Side-chain changes in a minibinder against CbiX

The target is the cobalamin biosynthesis protein CbiX from Motilimonas.

Target sequence: MKALLIAAHGSRNALANEELVNMTRAMVDESMLSQYDEVKAAFLELAQPSIEIAIAELIANGCHELVVLPYFLNSGVHVKKDIPGIIEKVETAYPELNIRLLTHIGASSEMKRLISDTAR

Starting binder sequence: SRRRRLLRAIADLAERNVNIDAVATLALIYLGAKPERLGDGSTFEVVFEADGRRFRAIIEVDLDDPSKPPVAKSLERIN

Every structure here, and every verdict on whether a change helps, hurts or preserves binding, is computed rather than measured.

The first trial changes the binder's first helix with L6->M, and the variant looks like a far worse binder than the starting design in the prediction. L6 rests against the target's E52 and I53. Methionine is also hydrophobic, but longer and more flexible, and it may fit there less snugly than branched leucine. The variant cannot be placed reliably on the target, so there are no new contacts to check that idea against. The starting design remains the parent, the best design so far and the one that receives the next change.

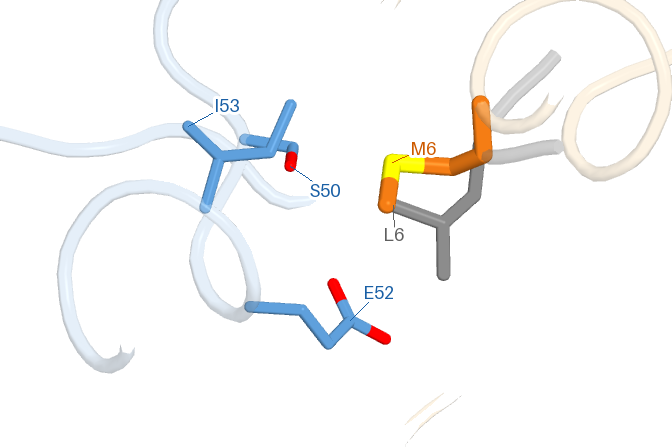
The binder's L6->M change is shown with the old side chain in gray, the new one in orange, and target residues S50, E52 and I53 in blue. These views use one predicted model apiece and draw its polar contacts as dashes; only those that persist from model to model count as bonds in the text.

Following A9->E, also in the first helix, the binder is predicted to bind the target more tightly. The small alanine only grazes the target's Q48 and I53. Glutamate reaches far enough to lie against both, and it forms hydrogen bonds with the backbone and side chain of the target's S50. That serine sits just ahead of a target helix, where exposed backbone amides often welcome a negative charge, which may explain the gain. This variant becomes the parent.

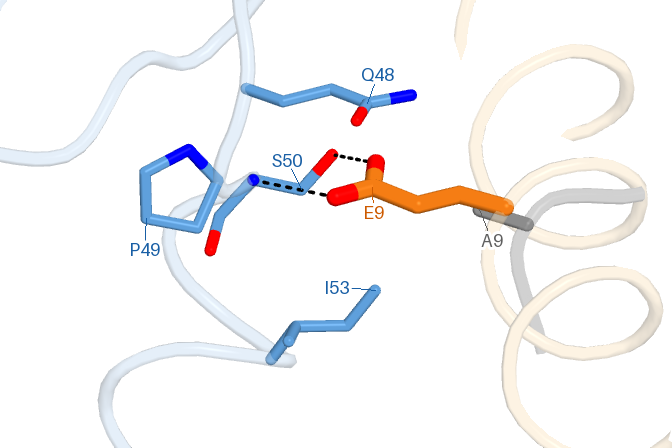
Binder change A9->E is shown beside target residues Q48, P49, S50 and I53.

Carrying R2->F, the binder forms a predicted interaction that is far weaker than the parent's. R2, near the start of the first helix, lies along the target's loop residues L44 and E45, donates a hydrogen bond to the L44 backbone and makes a salt bridge with the target's E52. Phenylalanine touches the target's E45 and D82 but can make neither polar link, and an oily ring is probably a poor partner for these acids. The binder's R5 gains a contact with the target's L46, which does not make up the loss.

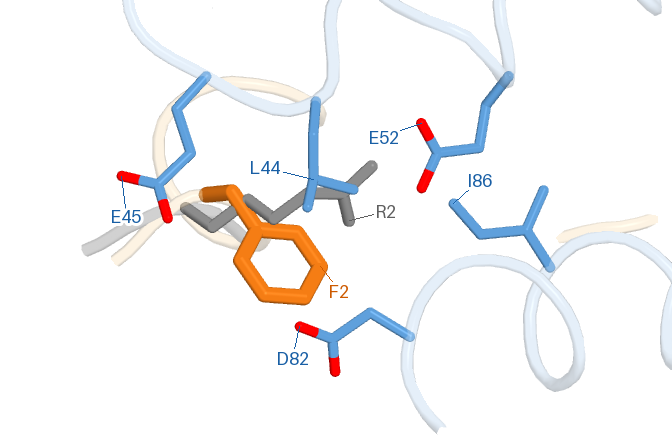
Binder change R2->F is shown among target residues L44, E45, E52 and D82.

The R2->M form of the binder is expected to grip the target less tightly. Methionine resembles the flexible stem of arginine, and it keeps contact with the target's L44 and E45 while also reaching D82. That may be why it costs less than phenylalanine. The hydrogen bond and salt bridge are still missing, which suggests that arginine's charged tip matters along with its length. The parent keeps R2.

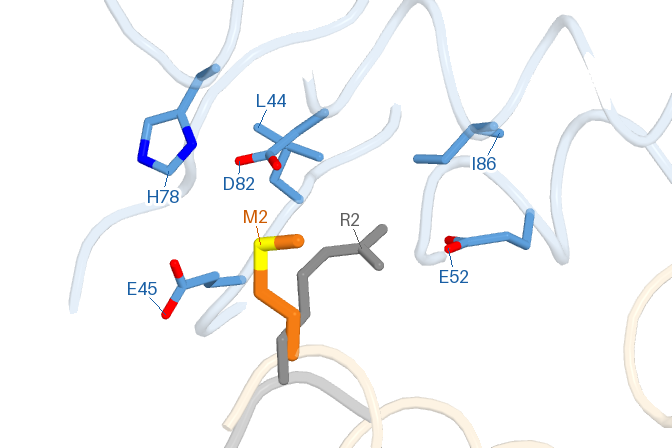
Target residues L44, E45, E52 and D82 surround the binder's R2->M change.

The Y30->F variant, altered in the second helix, looks like a better binder than the parent in the model. Y30 sits against the target's E52, I86 and K89, with its hydroxyl hydrogen-bonded to the I86 backbone. Phenylalanine gives up that bond, keeps those neighbors and adds the target's V90. Elsewhere, the binder's N19 loses its hydrogen bond to the target's E57. A plausible reading is that the hydrophobic surface of I86 and V90 suits a plain ring better than one with a hydroxyl to bury. F30 joins E9 in the new parent.

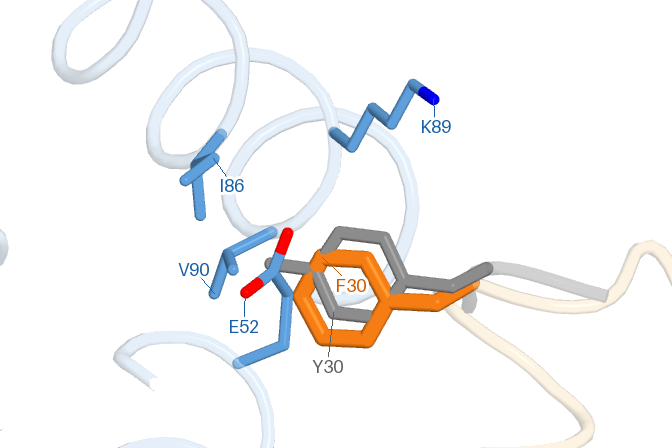
Binder change Y30->F is shown with target residues E52, I86, K89 and V90.

Following S67->N, in a binder loop, the design is predicted to bind about as tightly as the parent. Serine simply touches the target's E96, while asparagine keeps that contact and adds hydrogen bonds to both its backbone and its side chain. Bonds between exposed loops often just replace bonds to water, which could be why these bring no clear benefit. The change is not carried forward.

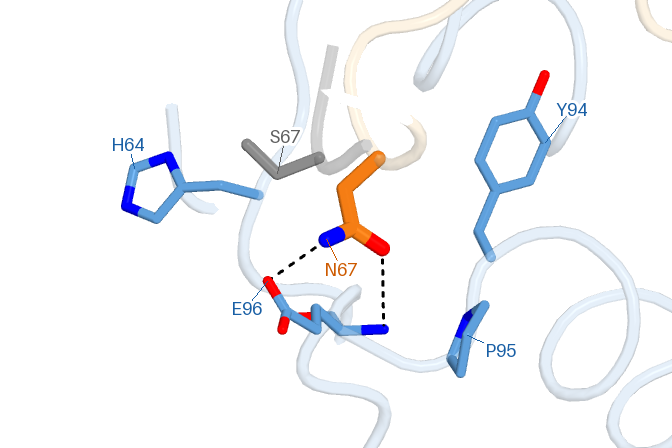
The binder's S67->N change appears near target residues Y94, P95 and E96.

With L6->Y, the binder's computed interaction with the target is far weaker than the parent's. Leucine contacts both E52 and I53 on the target helix, whereas tyrosine keeps only E52. The larger, flatter side chain probably cannot settle into the same space. Since methionine also fares badly here, the position seems to depend on leucine's shape, and L6 stays.

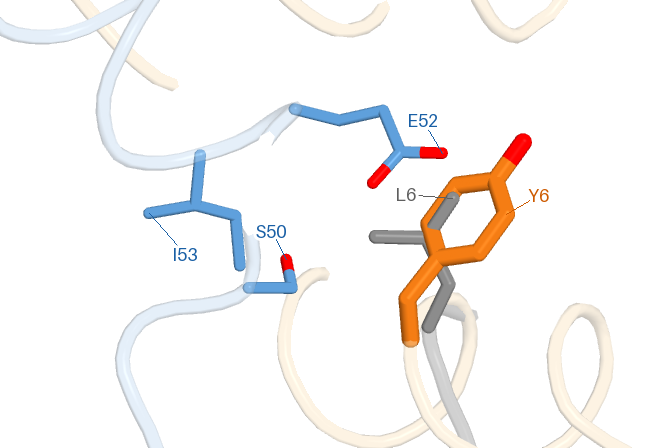
Binder change L6->Y is shown next to target residues S50, E52 and I53.

The P70->I form of the binder grips the target about as tightly as the parent in the prediction. This loop proline touches the target's Y94, while isoleucine finds no lasting partner. Next door, the binder's P69 moves from the target's I59 to A60 and G62. The binder's A22 also loses the target's A56, and its R3 comes near the like-charged K89 of the target. These shifts appear to be minor or to cancel out, and the parent retains P70.

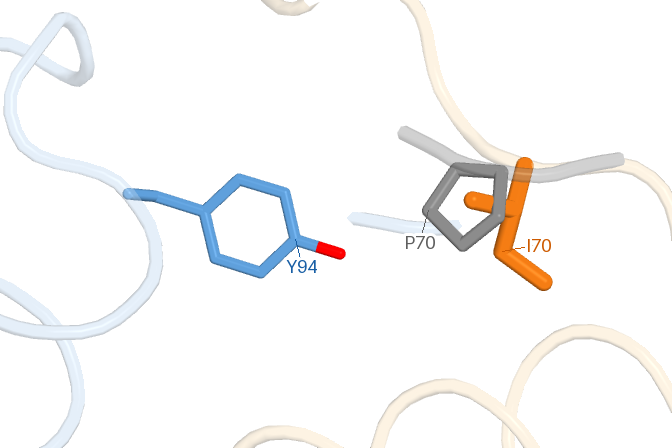
The binder's P70->I change is drawn with target residue Y94.

The R2->T variant looks, by computation, like a far worse binder than the parent. Threonine touches the target's E45 and forms a hydrogen bond with it, but loses arginine's hold on the target's L44 and the salt bridge to E52. Being polar is apparently not enough: a short, neutral side chain cannot span the target's loop and helix as arginine does. The change is dropped.

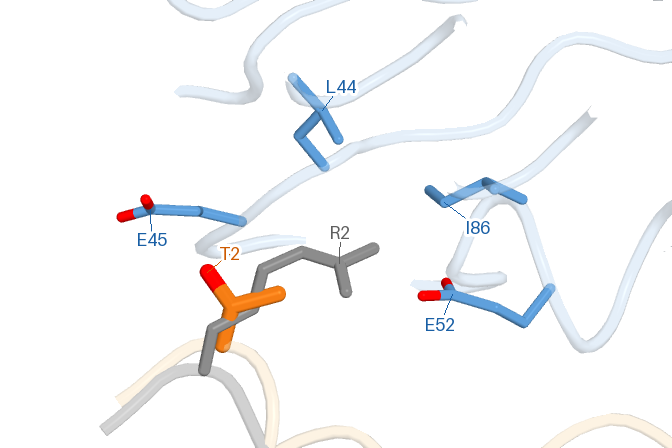
Binder change R2->T is shown with target residues L44, E45 and E52.

Following E9->M, the binder is expected to bind the target less tightly. Methionine is about as long as glutamate and still lies against the target's Q48 and I53, but all contact with S50 disappears, including the hydrogen bonds. Farther off, binder A22 loses target A56, binder P69 gains target A60, and binder R3 approaches the positive K89 of the target. The result suggests that glutamate's value comes from its carboxylate more than from filling space, and E9 remains.

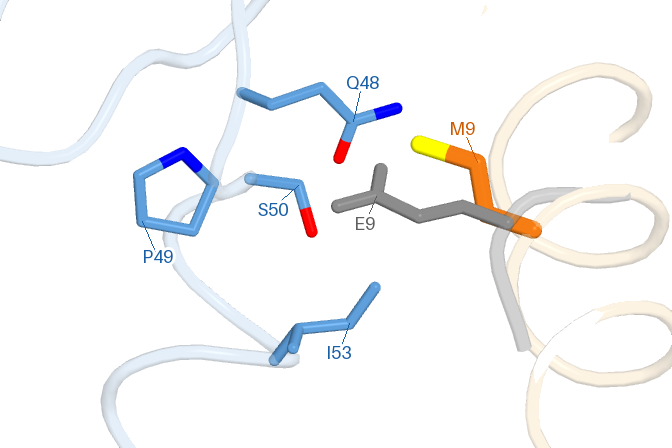
Target residues Q48, P49, S50 and I53 are drawn around the binder's E9->M change.

Carrying R5->Q in its first helix, the binder forms a modelled interaction that roughly matches the parent's. Arginine makes a salt bridge with the target's E45, and glutamine trades it for a hydrogen bond to the backbone of neighboring L46. One polar link to this target loop seems about as useful as the other, so position 5 looks more forgiving than position 2. With nothing gained, the parent keeps R5.

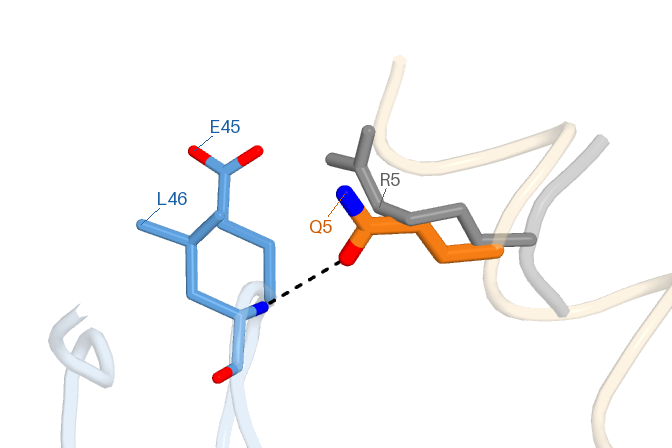
Binder change R5->Q is shown beside target residues E45 and L46.

The A22->F form of the binder is predicted to grip the target far less tightly. A22, in the second helix, sits against the target's A56 and E57. Phenylalanine keeps both and adds I53, but other parts of the binder pay for it: E9 loses its contact with target Q48 and its bond to the S50 backbone, and L26 loses target E52. The ring probably acts as a wedge where the helices need to lie close together. Alanine stays.

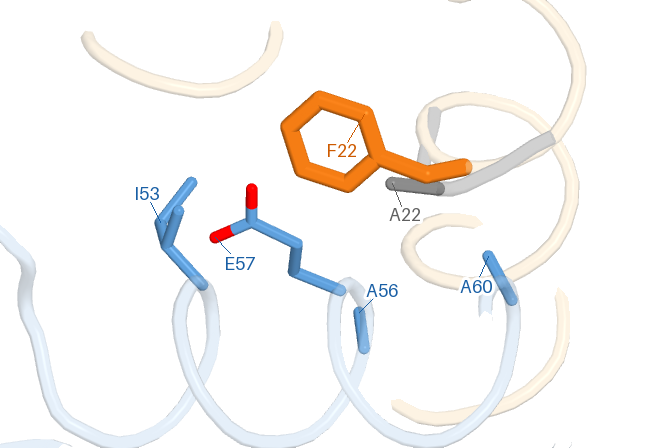
The binder's A22->F change appears with target residues I53, A56, E57 and A60.

The E9->D variant looks like neither a better nor a worse binder than the parent in the model. Aspartate, one carbon shorter, gives up glutamate's bonds to the target's S50 and its contact with I53, and forms a hydrogen bond with Q48 instead. Those particular S50 bonds are therefore not essential. The negative charge, which both acids have and alanine and methionine lack, may be what counts. The parent continues with E9.

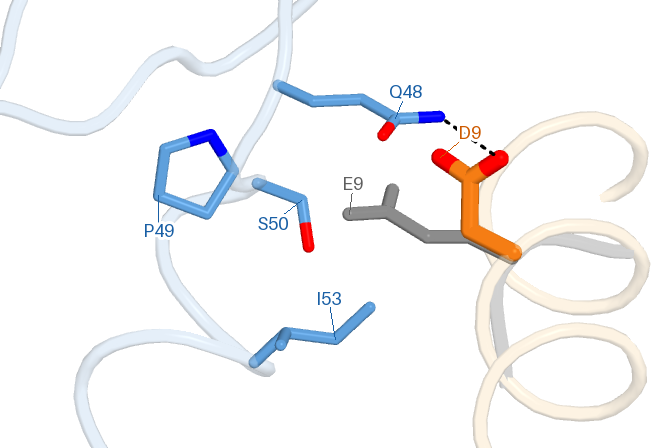
Binder change E9->D is shown near target residues Q48, S50 and I53.

Following N19->Y, in the loop between the first two helices, the binder is predicted to bind far less tightly. In this parent, asparagine only brushes the target's E57 and A60, and tyrosine makes just a glancing contact with E57. The contacts do not explain so large a loss. Asparagine may help to shape the binder's own turn, though that is a guess. The change is discarded.

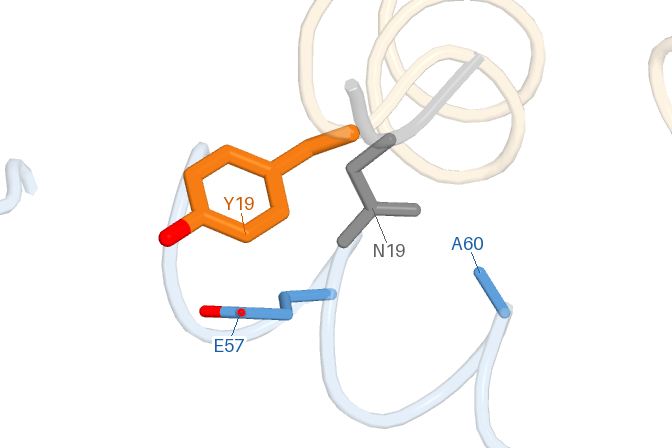
Target residues E57 and A60 are drawn beside the binder's N19->Y change.

Carrying R2->F, this time on the parent that has F30, the binder forms a far weaker predicted interaction. The ring now makes no persistent contact with the target, and arginine's links to the target's L44, E45 and E52 are all gone. The agreement with the earlier trial supports the idea that this acidic patch is a poor home for an aromatic side chain. R2 is retained.

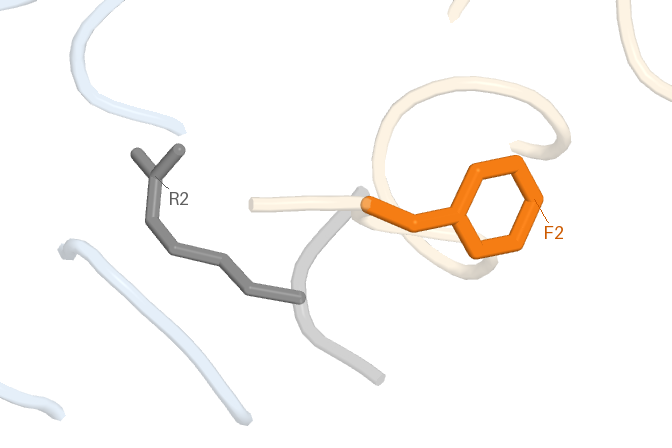
Binder change R2->F is shown with the old binder laid onto the new pose and no target residue close enough to draw.

The L26->A form of the binder grips the target more tightly in the prediction. L26, in the second helix, presses against the target's E52, I53 and A56, while alanine only skims I53 and A56. The gains appear elsewhere: the binder's N19 settles against the target's E57 and regains its hydrogen bond, and the binder's P69 picks up the target's A60. Removing bulk from the middle of the interface may let the surrounding residues seat better. This variant becomes the parent.

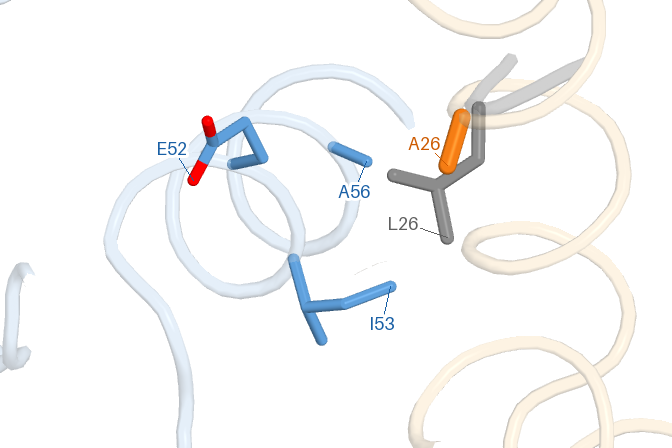
The binder's L26->A change is drawn with target residues E52, I53 and A56.

The T25->M variant looks about as good a binder as the parent by computation. Both side chains reach from the second helix to the target's A56 and I59. With methionine, binder P69 shifts from target I59 to G62, while binder A22 and I29 lose target A56 and K89 respectively. The flexible chain seems to be accommodated without adding anything, and T25 stays.

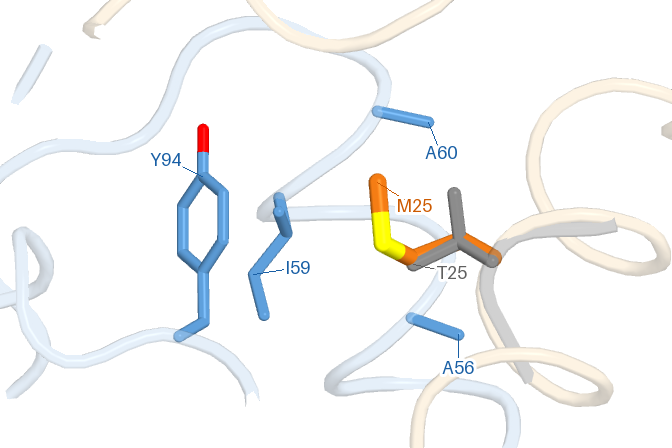
Binder change T25->M is shown among target residues A56, I59, A60 and Y94.

Following E9->S, the binder is expected to bind the target less tightly. Serine forms a hydrogen bond with the target's Q48 but loses S50 and I53, and the binder's N19 sits less closely against the target's E57. Aspartate also bonds to Q48 and holds level with its own parent, so the contrast again points to negative charge as the likely asset. The parent keeps E9.

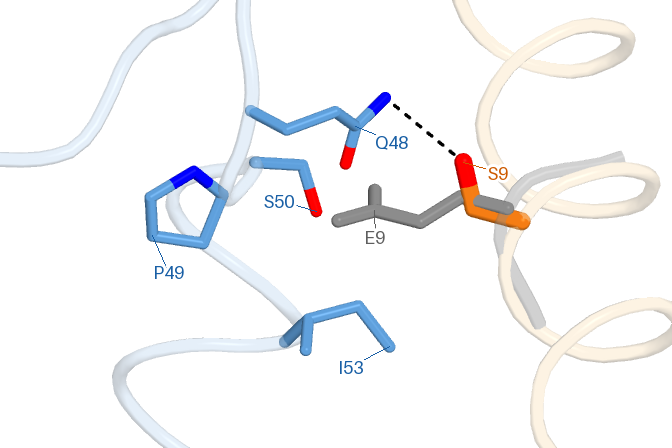
The binder's E9->S change appears beside target residues Q48, S50 and I53.

The best design of the series carries A9->E, Y30->F and L26->A, and it is predicted to bind far better than the start, with a confidently modelled interface.

Final binder sequence: SRRRRLLREIADLAERNVNIDAVATAALIFLGAKPERLGDGSTFEVVFEADGRRFRAIIEVDLDDPSKPPVAKSLERIN

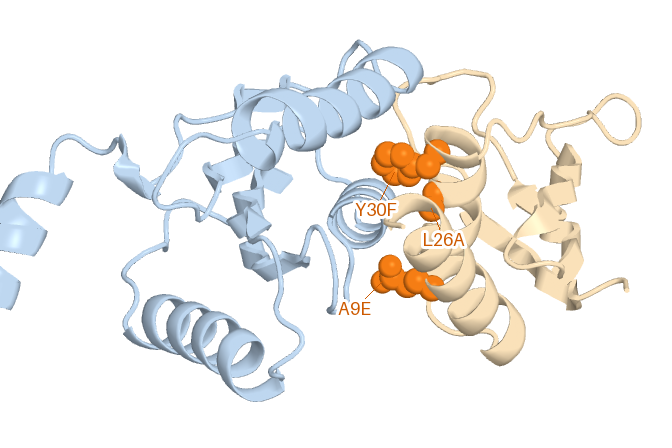
The whole final complex is shown with the target in pale blue, the binder in pale orange, and the side chains that differ from the start as orange spheres.

On the binder's first helix, the predictions favor arginine at position 2 to link the target's L44 backbone with E52, leucine at 6 against the target helix, and an acid at 9 near the target's Q48 and S50. On the second helix, they favor small alanines at 22 and 26, facing the target around A56, and phenylalanine at 30 against the target's I86 and V90. Asparagine is preferred to tyrosine at 19. The binder's I10 and L13 cover the target's I53, and its I29 meets the target's K89, V90, A93 and Y94, although no trial tests these positions.

Binder positions 5, 25, 67 and 70 each accept the one alternative tried, with no predicted gain. The changes to avoid, as far as the predictions go, are a neutral side chain at 2 or 9, methionine or tyrosine at 6, and a bulky ring at 19 or 22.